A binder for this site has to cope with a surface of mixed charge, where acidic and basic side chains lie close together around a few nonpolar ones. Any charged group brought in may meet both partners and rivals, and burying it means stripping away its water. The target is a predicted transcriptional regulator from Actinomycetes, possibly a single domain of it, and the binder is a nanobody (VHH).

Target sequence: MPRLGPLEAAIMDVLWSSDGPLTVREVIDRMHGRRALAYTTVMTVLTNLYRKDMVEREPAGRAYRYRPSVSREEAAAASLREVLDASSDPRSVLMHFAETASDEESTILRDGLARRSQQP

Starting nanobody: QWQLVESGGGLVQAGGSLRLSCTASGFSISTFTMGWYRQTAGNEREWVALIDKLGRTNEADSVKGRFTISRDNAKNTVYLQMNSLKPEDTAVYYCTAVTIDRSGYAERYWGQGTPVTVSS

The predicted pose of the binder on its target:
Amino acid sequence: MPRLGPLEAAIMDVLWSSDGPLTVREVIDRMHGRRALAYTTVMTVLTNLYRKDMVEREPAGRAYRYRPSVSREEAAAASLREVLDASSDPRSVLMHFAETASDEESTILRDGLARRSQQP
Amino acid sequence: QWQLVESGGGLVQAGGSLRLSCTASGFSISTFTMGWYRQTAGNEREWVALIDKLGRTNEADSVKGRFTISRDNAKNTVYLQMNSLKPEDTAVYYCTAVTIDRSGYAERYWGQGTPVTVSS
Repeated sequence: MPRLGPLEAAIMDVLWSSDGPLTVREVIDRMHGRRALAYTTVMTVLTNLYRKDMVEREPAGRAYRYRPSVSREEAAAASLREVLDASSDPRSVLMHFAETASDEESTILRDGLARRSQQP
Repeated sequence: QWQLVESGGGLVQAGGSLRLSCTASGFSISTFTMGWYRQTAGNEREWVALIDKLGRTNEADSVKGRFTISRDNAKNTVYLQMNSLKPEDTAVYYCTAVTIDRSGYAERYWGQGTPVTVSS
């Protein structure tokens, strides 16, 4: 995920893997305990993600629950654009990808391009 | 200039319904997650609902089953259908739009808000 530090990315991954919004405590519990993280550390990161508009939050008693503002797939698409921007020949990269696309990938790409052409 | 303009707010009796609209100008909502927040005096804005660009929706627990978010990309408009309104739903309702820019940062826009008053 571009522009996210390692802890921010790990917390976003926990949120994207959840069926619903999570409190700070619930995020900590789902970090699998491999990192001994202070409550205030995770709270600070979630607050920063909120300021970056990466998450929404709602009151849950005296605390907040957090959920992603954007999908994992939207964030991953930004990574794809980064690959193209770093390429010396992005035209050839796109052409090769399109030429080797599966039937399913081709249908998805056509649908996506159709949605784009409907923009004002 | 990019803008979000809300409409449809007003005074309604408890148990009644309202439909809020939010129309964007200067950008297409088709590539954005759209959402609604609300704010009561002396409190922070609270998330109400969001709808991603694929039409998948999420609503806050406090409004689930009563409020429905929808979008019409052709009209560049997002809606909030509010049914079974309660006095606790009294707030200024704000439309919001968020996406990830090509550098991987979230980009967010806010409307100016439309007041909703639910009388008992």

All structures here, and all effects on binding, are computed rather than measured. Residues are numbered sequentially along each chain, without an antibody numbering scheme.

In the starting model, the nanobody's framework residues Y37, W47 and D61 meet the target's strands, while CDR3 reaches across target loop and helix residues, including D53, V70 and A75. Each step mutates the best design so far, called the reference, and is judged against it.

Would R to I at position 108, in CDR3, make the nanobody bind better or worse than the starting design?

Result: Far worse, by prediction. Binder R108 forms salt bridges with target D53 and E56 and a hydrogen bond with S69. Isoleucine can do neither, which probably explains why the variant cannot be placed reliably on the target. The start remains the reference.

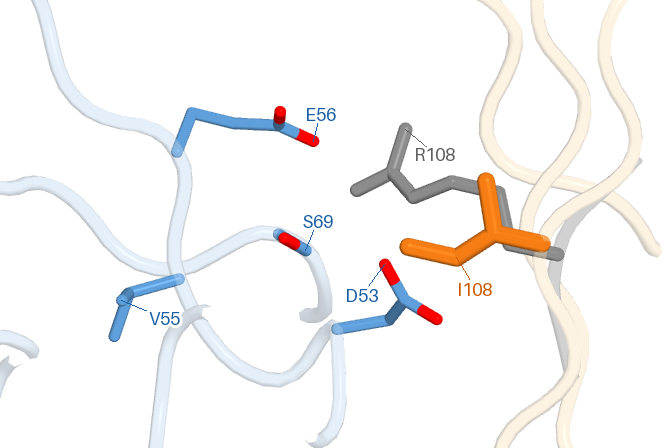
R to I at position 108, laid onto the earlier design's pose, with the old side chain gray, the new one orange and target D53, V55, E56 and S69 blue. Each close-up shows one of several predicted models, with close polar atoms joined by dashes; the text counts only contacts that most of the models share.

S to R at position 30 with D to N at position 101: good idea or bad idea for binding?

Result: Good idea; predicted affinity rises sharply, and both mutations enter the reference. In CDR1, residue 30 trades a hydrogen bond to target Q119 for packing against R115. CDR3 residue 101 has no steady contact in either form, though its neighbour I100 gains packing on target E74. Removing a negative charge near that acidic helix may help, but this step cannot separate the two mutations.

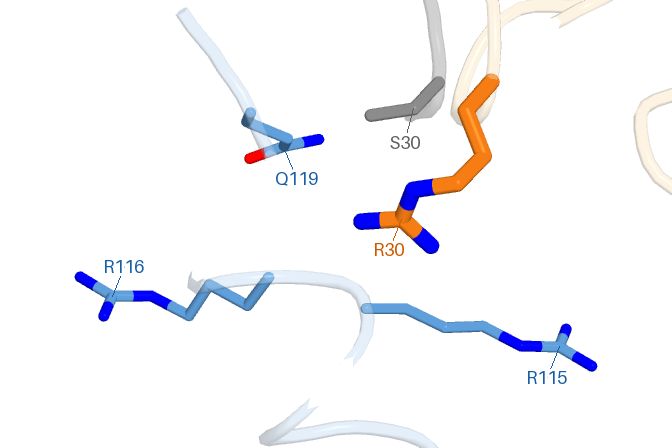
S to R at position 30, with target R115, R116 and Q119.

Does R to A at position 30, with R to K at position 108, compromise binding?

Result: Yes, severely, according to the prediction. No reliable pose emerges. Alanine is probably too short to reach target R115, and lysine keeps the charge but lacks the broad guanidinium group that engages target D53 and E56. Either could be responsible.

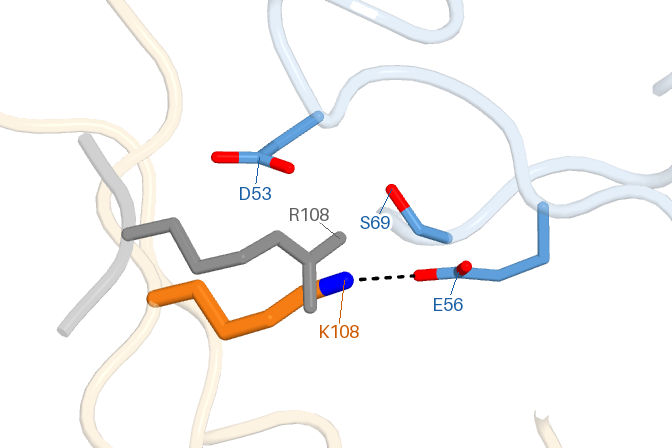
R to K at position 108, with target D53, E56 and S69.

Would N to E at position 58, with G to T at position 104, bind better or worse than the reference?

Result: Worse, as modelled. The new CDR2 glutamate adds a salt bridge to target R67. In CDR3, however, threonine loses glycine's light contact with target P2, R3 and A78, and binder S103 loses its backbone hydrogen bond to R3. The loop may need glycine's flexibility.

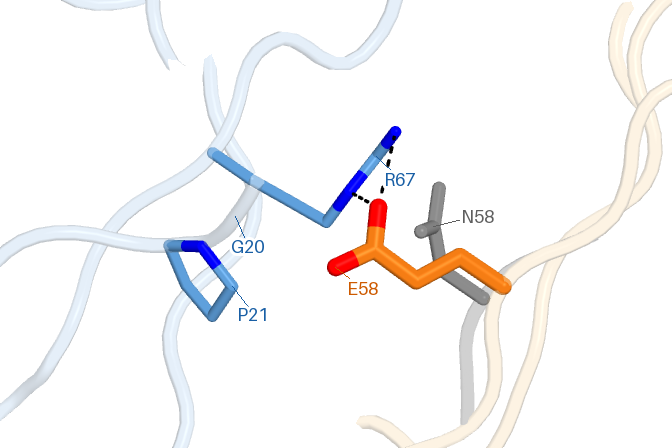
N to E at position 58, with target G20, P21 and R67.

Is S to Y at position 103, in CDR3, a good or a bad idea?

Result: A bad idea; predicted binding drops. The backbone hydrogen bond to target R3 survives, and the ring adds no contact of its own. Other binder residues even gain contacts with target R67 and M54, so the contacts do not explain the loss.

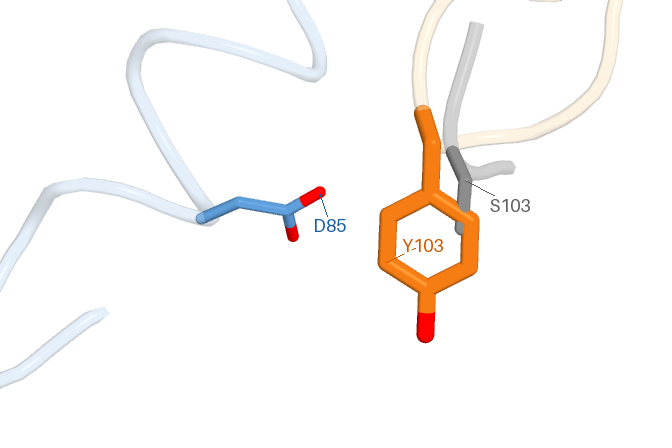
S to Y at position 103, with target D85.

Does L to V at position 50, with G to E at position 104, compromise binding?

Result: Yes, the computed loss is large. The variant has no dependable placement. In the reference, CDR2's L50 rests against target E56, and G104 grazes target P2, R3 and A78. Valine may shorten the first contact, and glutamate may crowd or strain the loop.

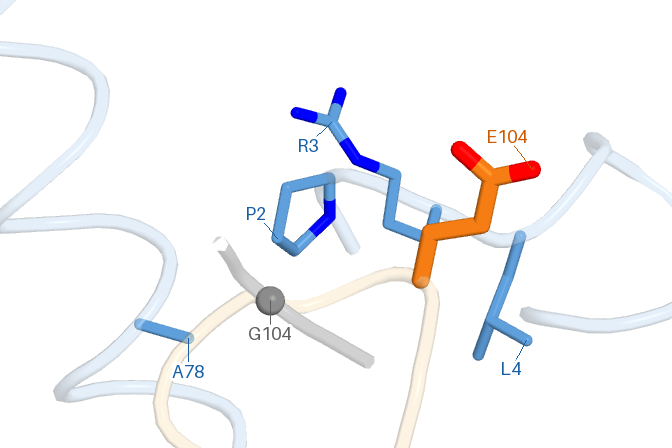
G to E at position 104, laid onto the earlier design's pose, with target P2, R3, L4 and A78.

Would R to Q at position 102, with Y to F at position 105, bind better or worse?

Result: Far worse, in the prediction. Both CDR3 residues keep their packing, 102 on target R81 and 105 on target R3, and glutamine even removes a close pairing of positive charges. Binder R30 loses its contact with target R115, but other contacts appear, leaving the size of the drop unexplained.

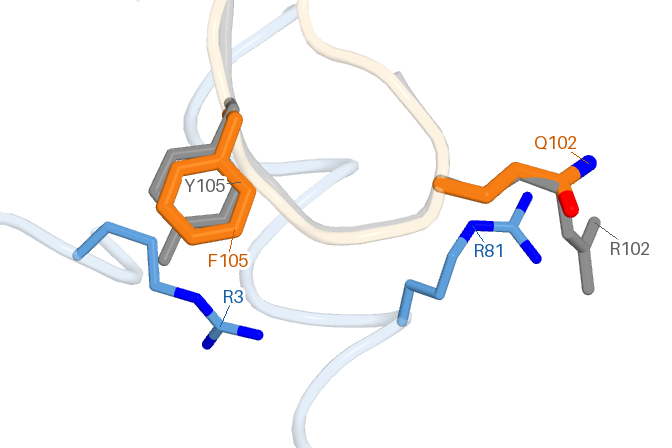
R to Q at position 102 and Y to F at position 105, with target R3 and R81.

I to W at position 100: good idea or bad idea?

Result: Bad idea; expected binding falls steeply. This CDR3 isoleucine nestles against target V70, E74 and A75. With tryptophan there is no convincing pose, suggesting that the patch suits a compact aliphatic group and has no room for a double ring.

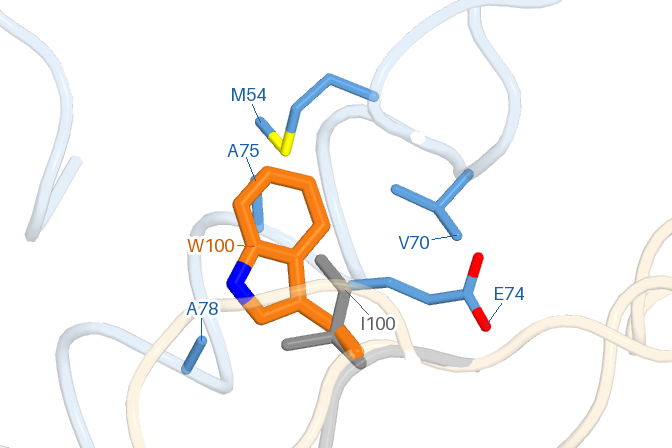
I to W at position 100, with target M54, V70, E74, A75 and A78.

Does R to S at position 30, with A to I at position 106, compromise binding?

Result: Yes, heavily, as computed. Residue 30 leaves target R115 and only brushes Q119. In CDR3, isoleucine extends alanine's packing on target D53 to M54 and V70, but binder T33 loses its hydrogen bond to the target's S69 backbone, and binder Y105 comes off R3. The extra bulk may displace its neighbours.

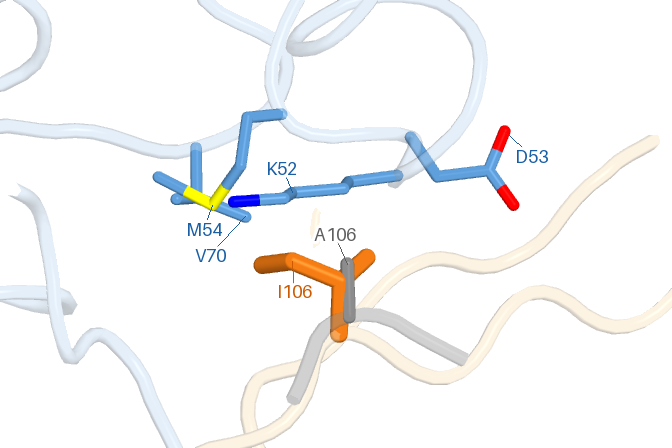
A to I at position 106, with target K52, D53, M54 and V70.

Would Y to E at position 105 bind better or worse than the reference?

Result: Neither; it is predicted to be about the same, and the reference stays. Tyrosine's packing on target R3 gives way to a faint contact with P2, and binder S103 loses its backbone hydrogen bond to R3. Those contacts appear dispensable, at least with glutamate here.

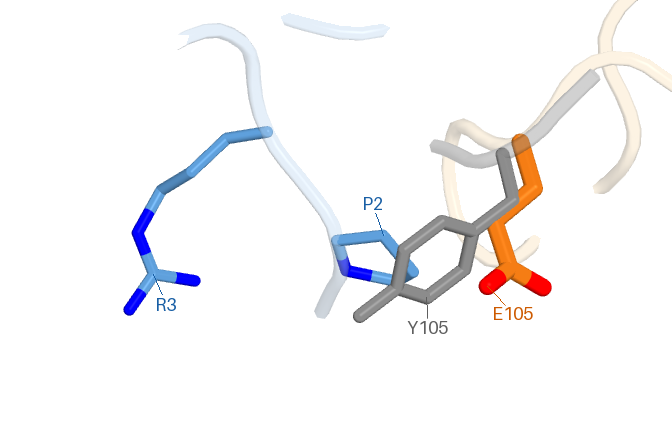
Y to E at position 105, with target P2 and R3.

Is A to K at position 106 a good or a bad idea for binding?

Result: A bad idea; modelled binding drops sharply. Alanine sits against target D53, so a positive charge might seem welcome, yet the variant finds no reliable pose. Lysine's length probably costs more than its charge can repay.

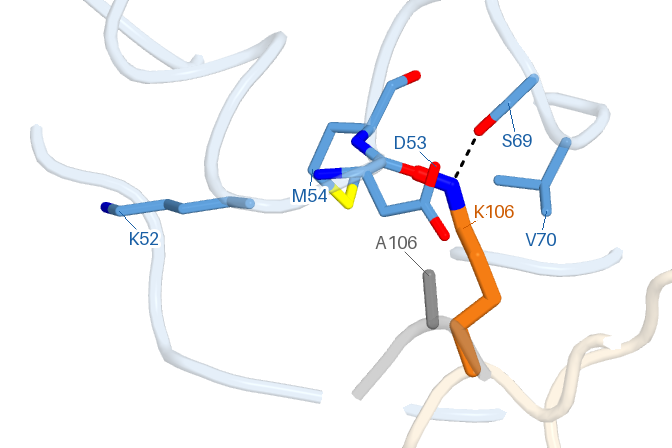
A to K at position 106, with target K52, D53, M54, S69 and V70.

Does R to W at position 102 compromise binding?

Result: Yes, greatly, by prediction. Binder R102 lies against target R81 despite their like charges, as arginines can when their flat ends stack. Tryptophan can also stack on arginine, but here it yields no trustworthy complex, perhaps because it is too bulky and rigid.

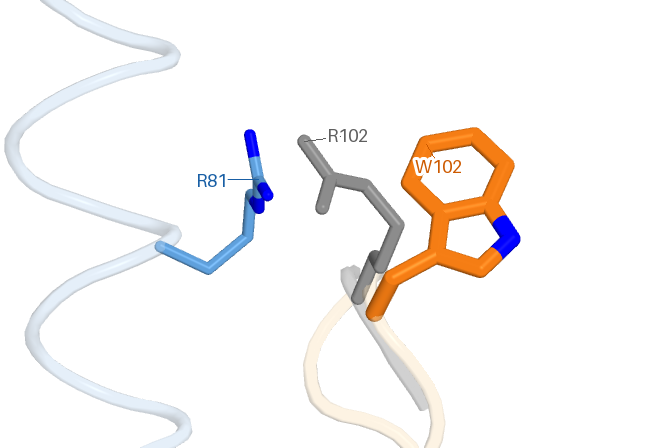
R to W at position 102, with target R81.

Would V to K at position 98, with R to K at position 102, bind better or worse?

Result: Far worse, as computed, with no dependable pose. CDR3's V98 skims target D53, S69 and V70, where a long charged chain may not fit. Lysine at 102 keeps the charge but may not reproduce arginine's packing on target R81. Their shares of the loss are unknown.

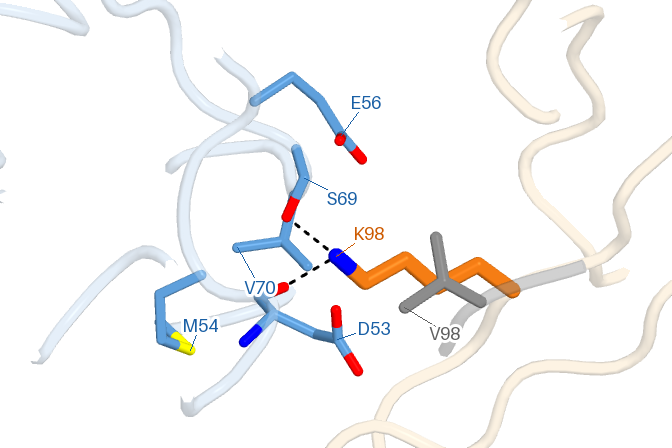
V to K at position 98, with target D53, M54, E56, S69 and V70.

T to Y at position 99, in CDR3: good idea or bad idea?

Result: Bad idea; predicted binding weakens. Both side chains only graze target E74. Binder N58 and I100 gain hydrogen bonds while binder Y105 loses its packing on target R3, an exchange that offers no clear explanation.

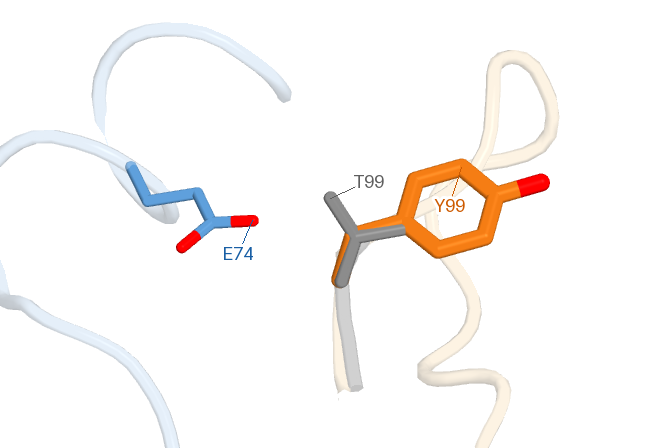
T to Y at position 99, with target E74.

Does K to F at position 53, in CDR2, compromise binding?

Result: No, it is a large predicted improvement and becomes the reference. Lysine hardly reaches target E74, whereas phenylalanine lies against both E73 and E74. Binder L54 now packs against E73, binder R56 forms a salt bridge with it, and I100 reaches target A78, although binder E44 loses its salt bridge to target R57. Glutamates have nonpolar stems, and a ring covering them may seat CDR2 more closely on this helix.

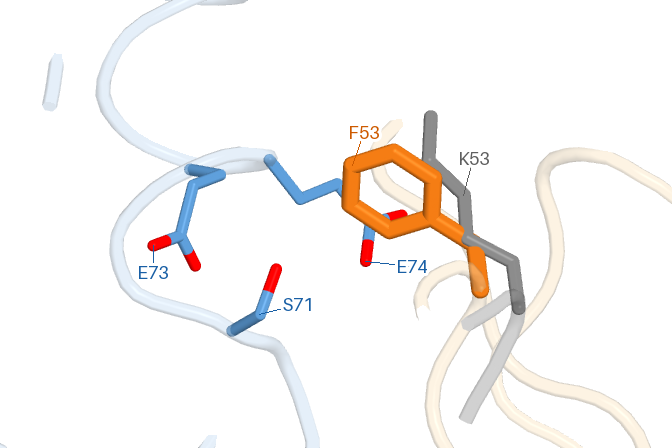
K to F at position 53, with target S71, E73 and E74.

Would R to S at position 30, on its own, bind better or worse than this new reference?

Result: Neither; the prediction is about the same, and R30 stays. Serine gives up both packing and charge repulsion with target R115, and just brushes Q119. This hints that the earlier paired outcomes owe more to positions 101, 106 and 108, though the reference has since changed.

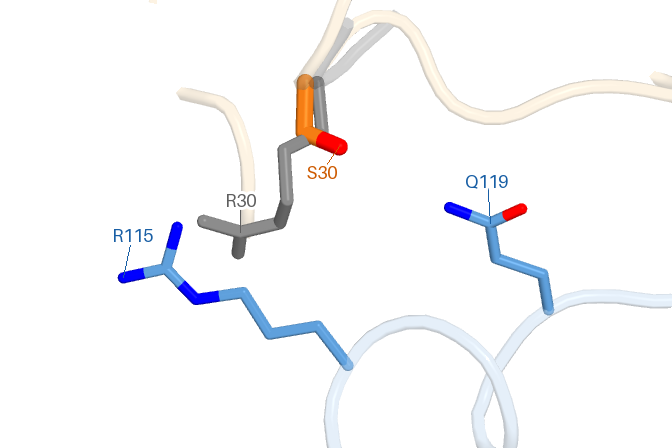
R to S at position 30, with target R115 and Q119.

Is N to E at position 58, alone, a good or a bad idea?

Result: Neither, really; computed binding holds steady, and N58 stays. Glutamate keeps the packing on target R67 and adds a salt bridge, whose benefit may be offset by the cost of shedding water. The earlier loss with this mutation therefore more likely comes from threonine at 104.

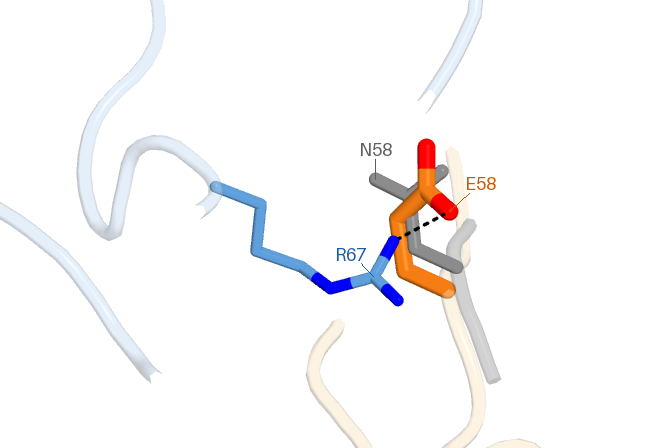
N to E at position 58, with target R67.

Does A to L at position 106 compromise binding?

Result: Yes, the predicted loss is large. Like isoleucine, leucine reaches beyond target D53 to M54 and V70, and again binder T33 loses its hydrogen bond to the target's S69 backbone. Together with the lysine variant, this suggests that larger side chains here wedge the surfaces apart.

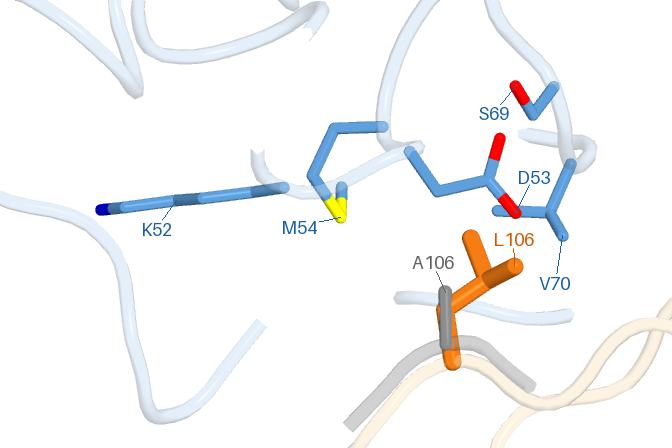
A to L at position 106, with target K52, D53, M54, S69 and V70.

The best design overall carries S to R at position 30, K to F at position 53 and D to N at position 101. It is predicted to bind far better than the start, and its interface is modelled with confidence.

Final nanobody: QWQLVESGGGLVQAGGSLRLSCTASGFSIRTFTMGWYRQTAGNEREWVALIDFLGRTNEADSVKGRFTISRDNAKNTVYLQMNSLKPEDTAVYYCTAVTINRSGYAERYWGQGTPVTVSS

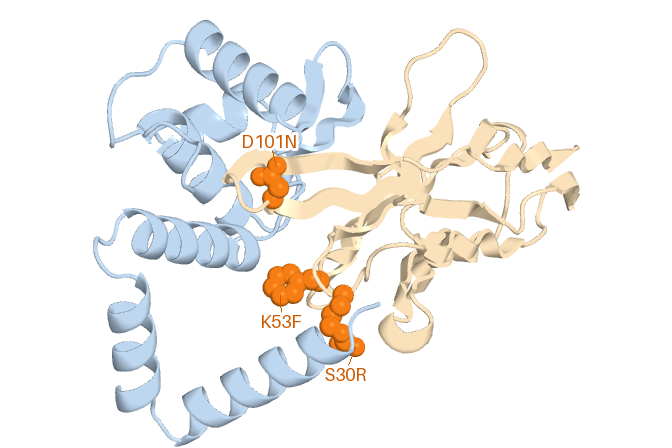
The whole final complex, with the target pale blue, the binder pale orange and the side chains that differ from the start as orange spheres.

The predictions favor a binder that offers arginine at 108 to target D53 and E56, a compact hydrophobic residue such as isoleucine at 100 to the patch around target V70 and A75, and phenylalanine at 53 to target E73 and E74, with binder R56 supplying a salt bridge alongside. They also favor alanine at 106 and arginine at 102. Glycine at 104, valine at 98 and asparagine at 101 look preferable too, though only from paired mutations. Binder T33, Y37, W47 and D61 supply further modelled contacts but are untested, while positions 30, 58 and 105 each tolerate a substitution.

The predictions argue against adding bulk at CDR3 positions 99, 100, 103 and 106, and against replacing the arginines at 102 and 108. They also caution against choosing by charge alone: beside this target's acidic residues, a small or well-fitted nonpolar side chain can be expected to outperform a lysine.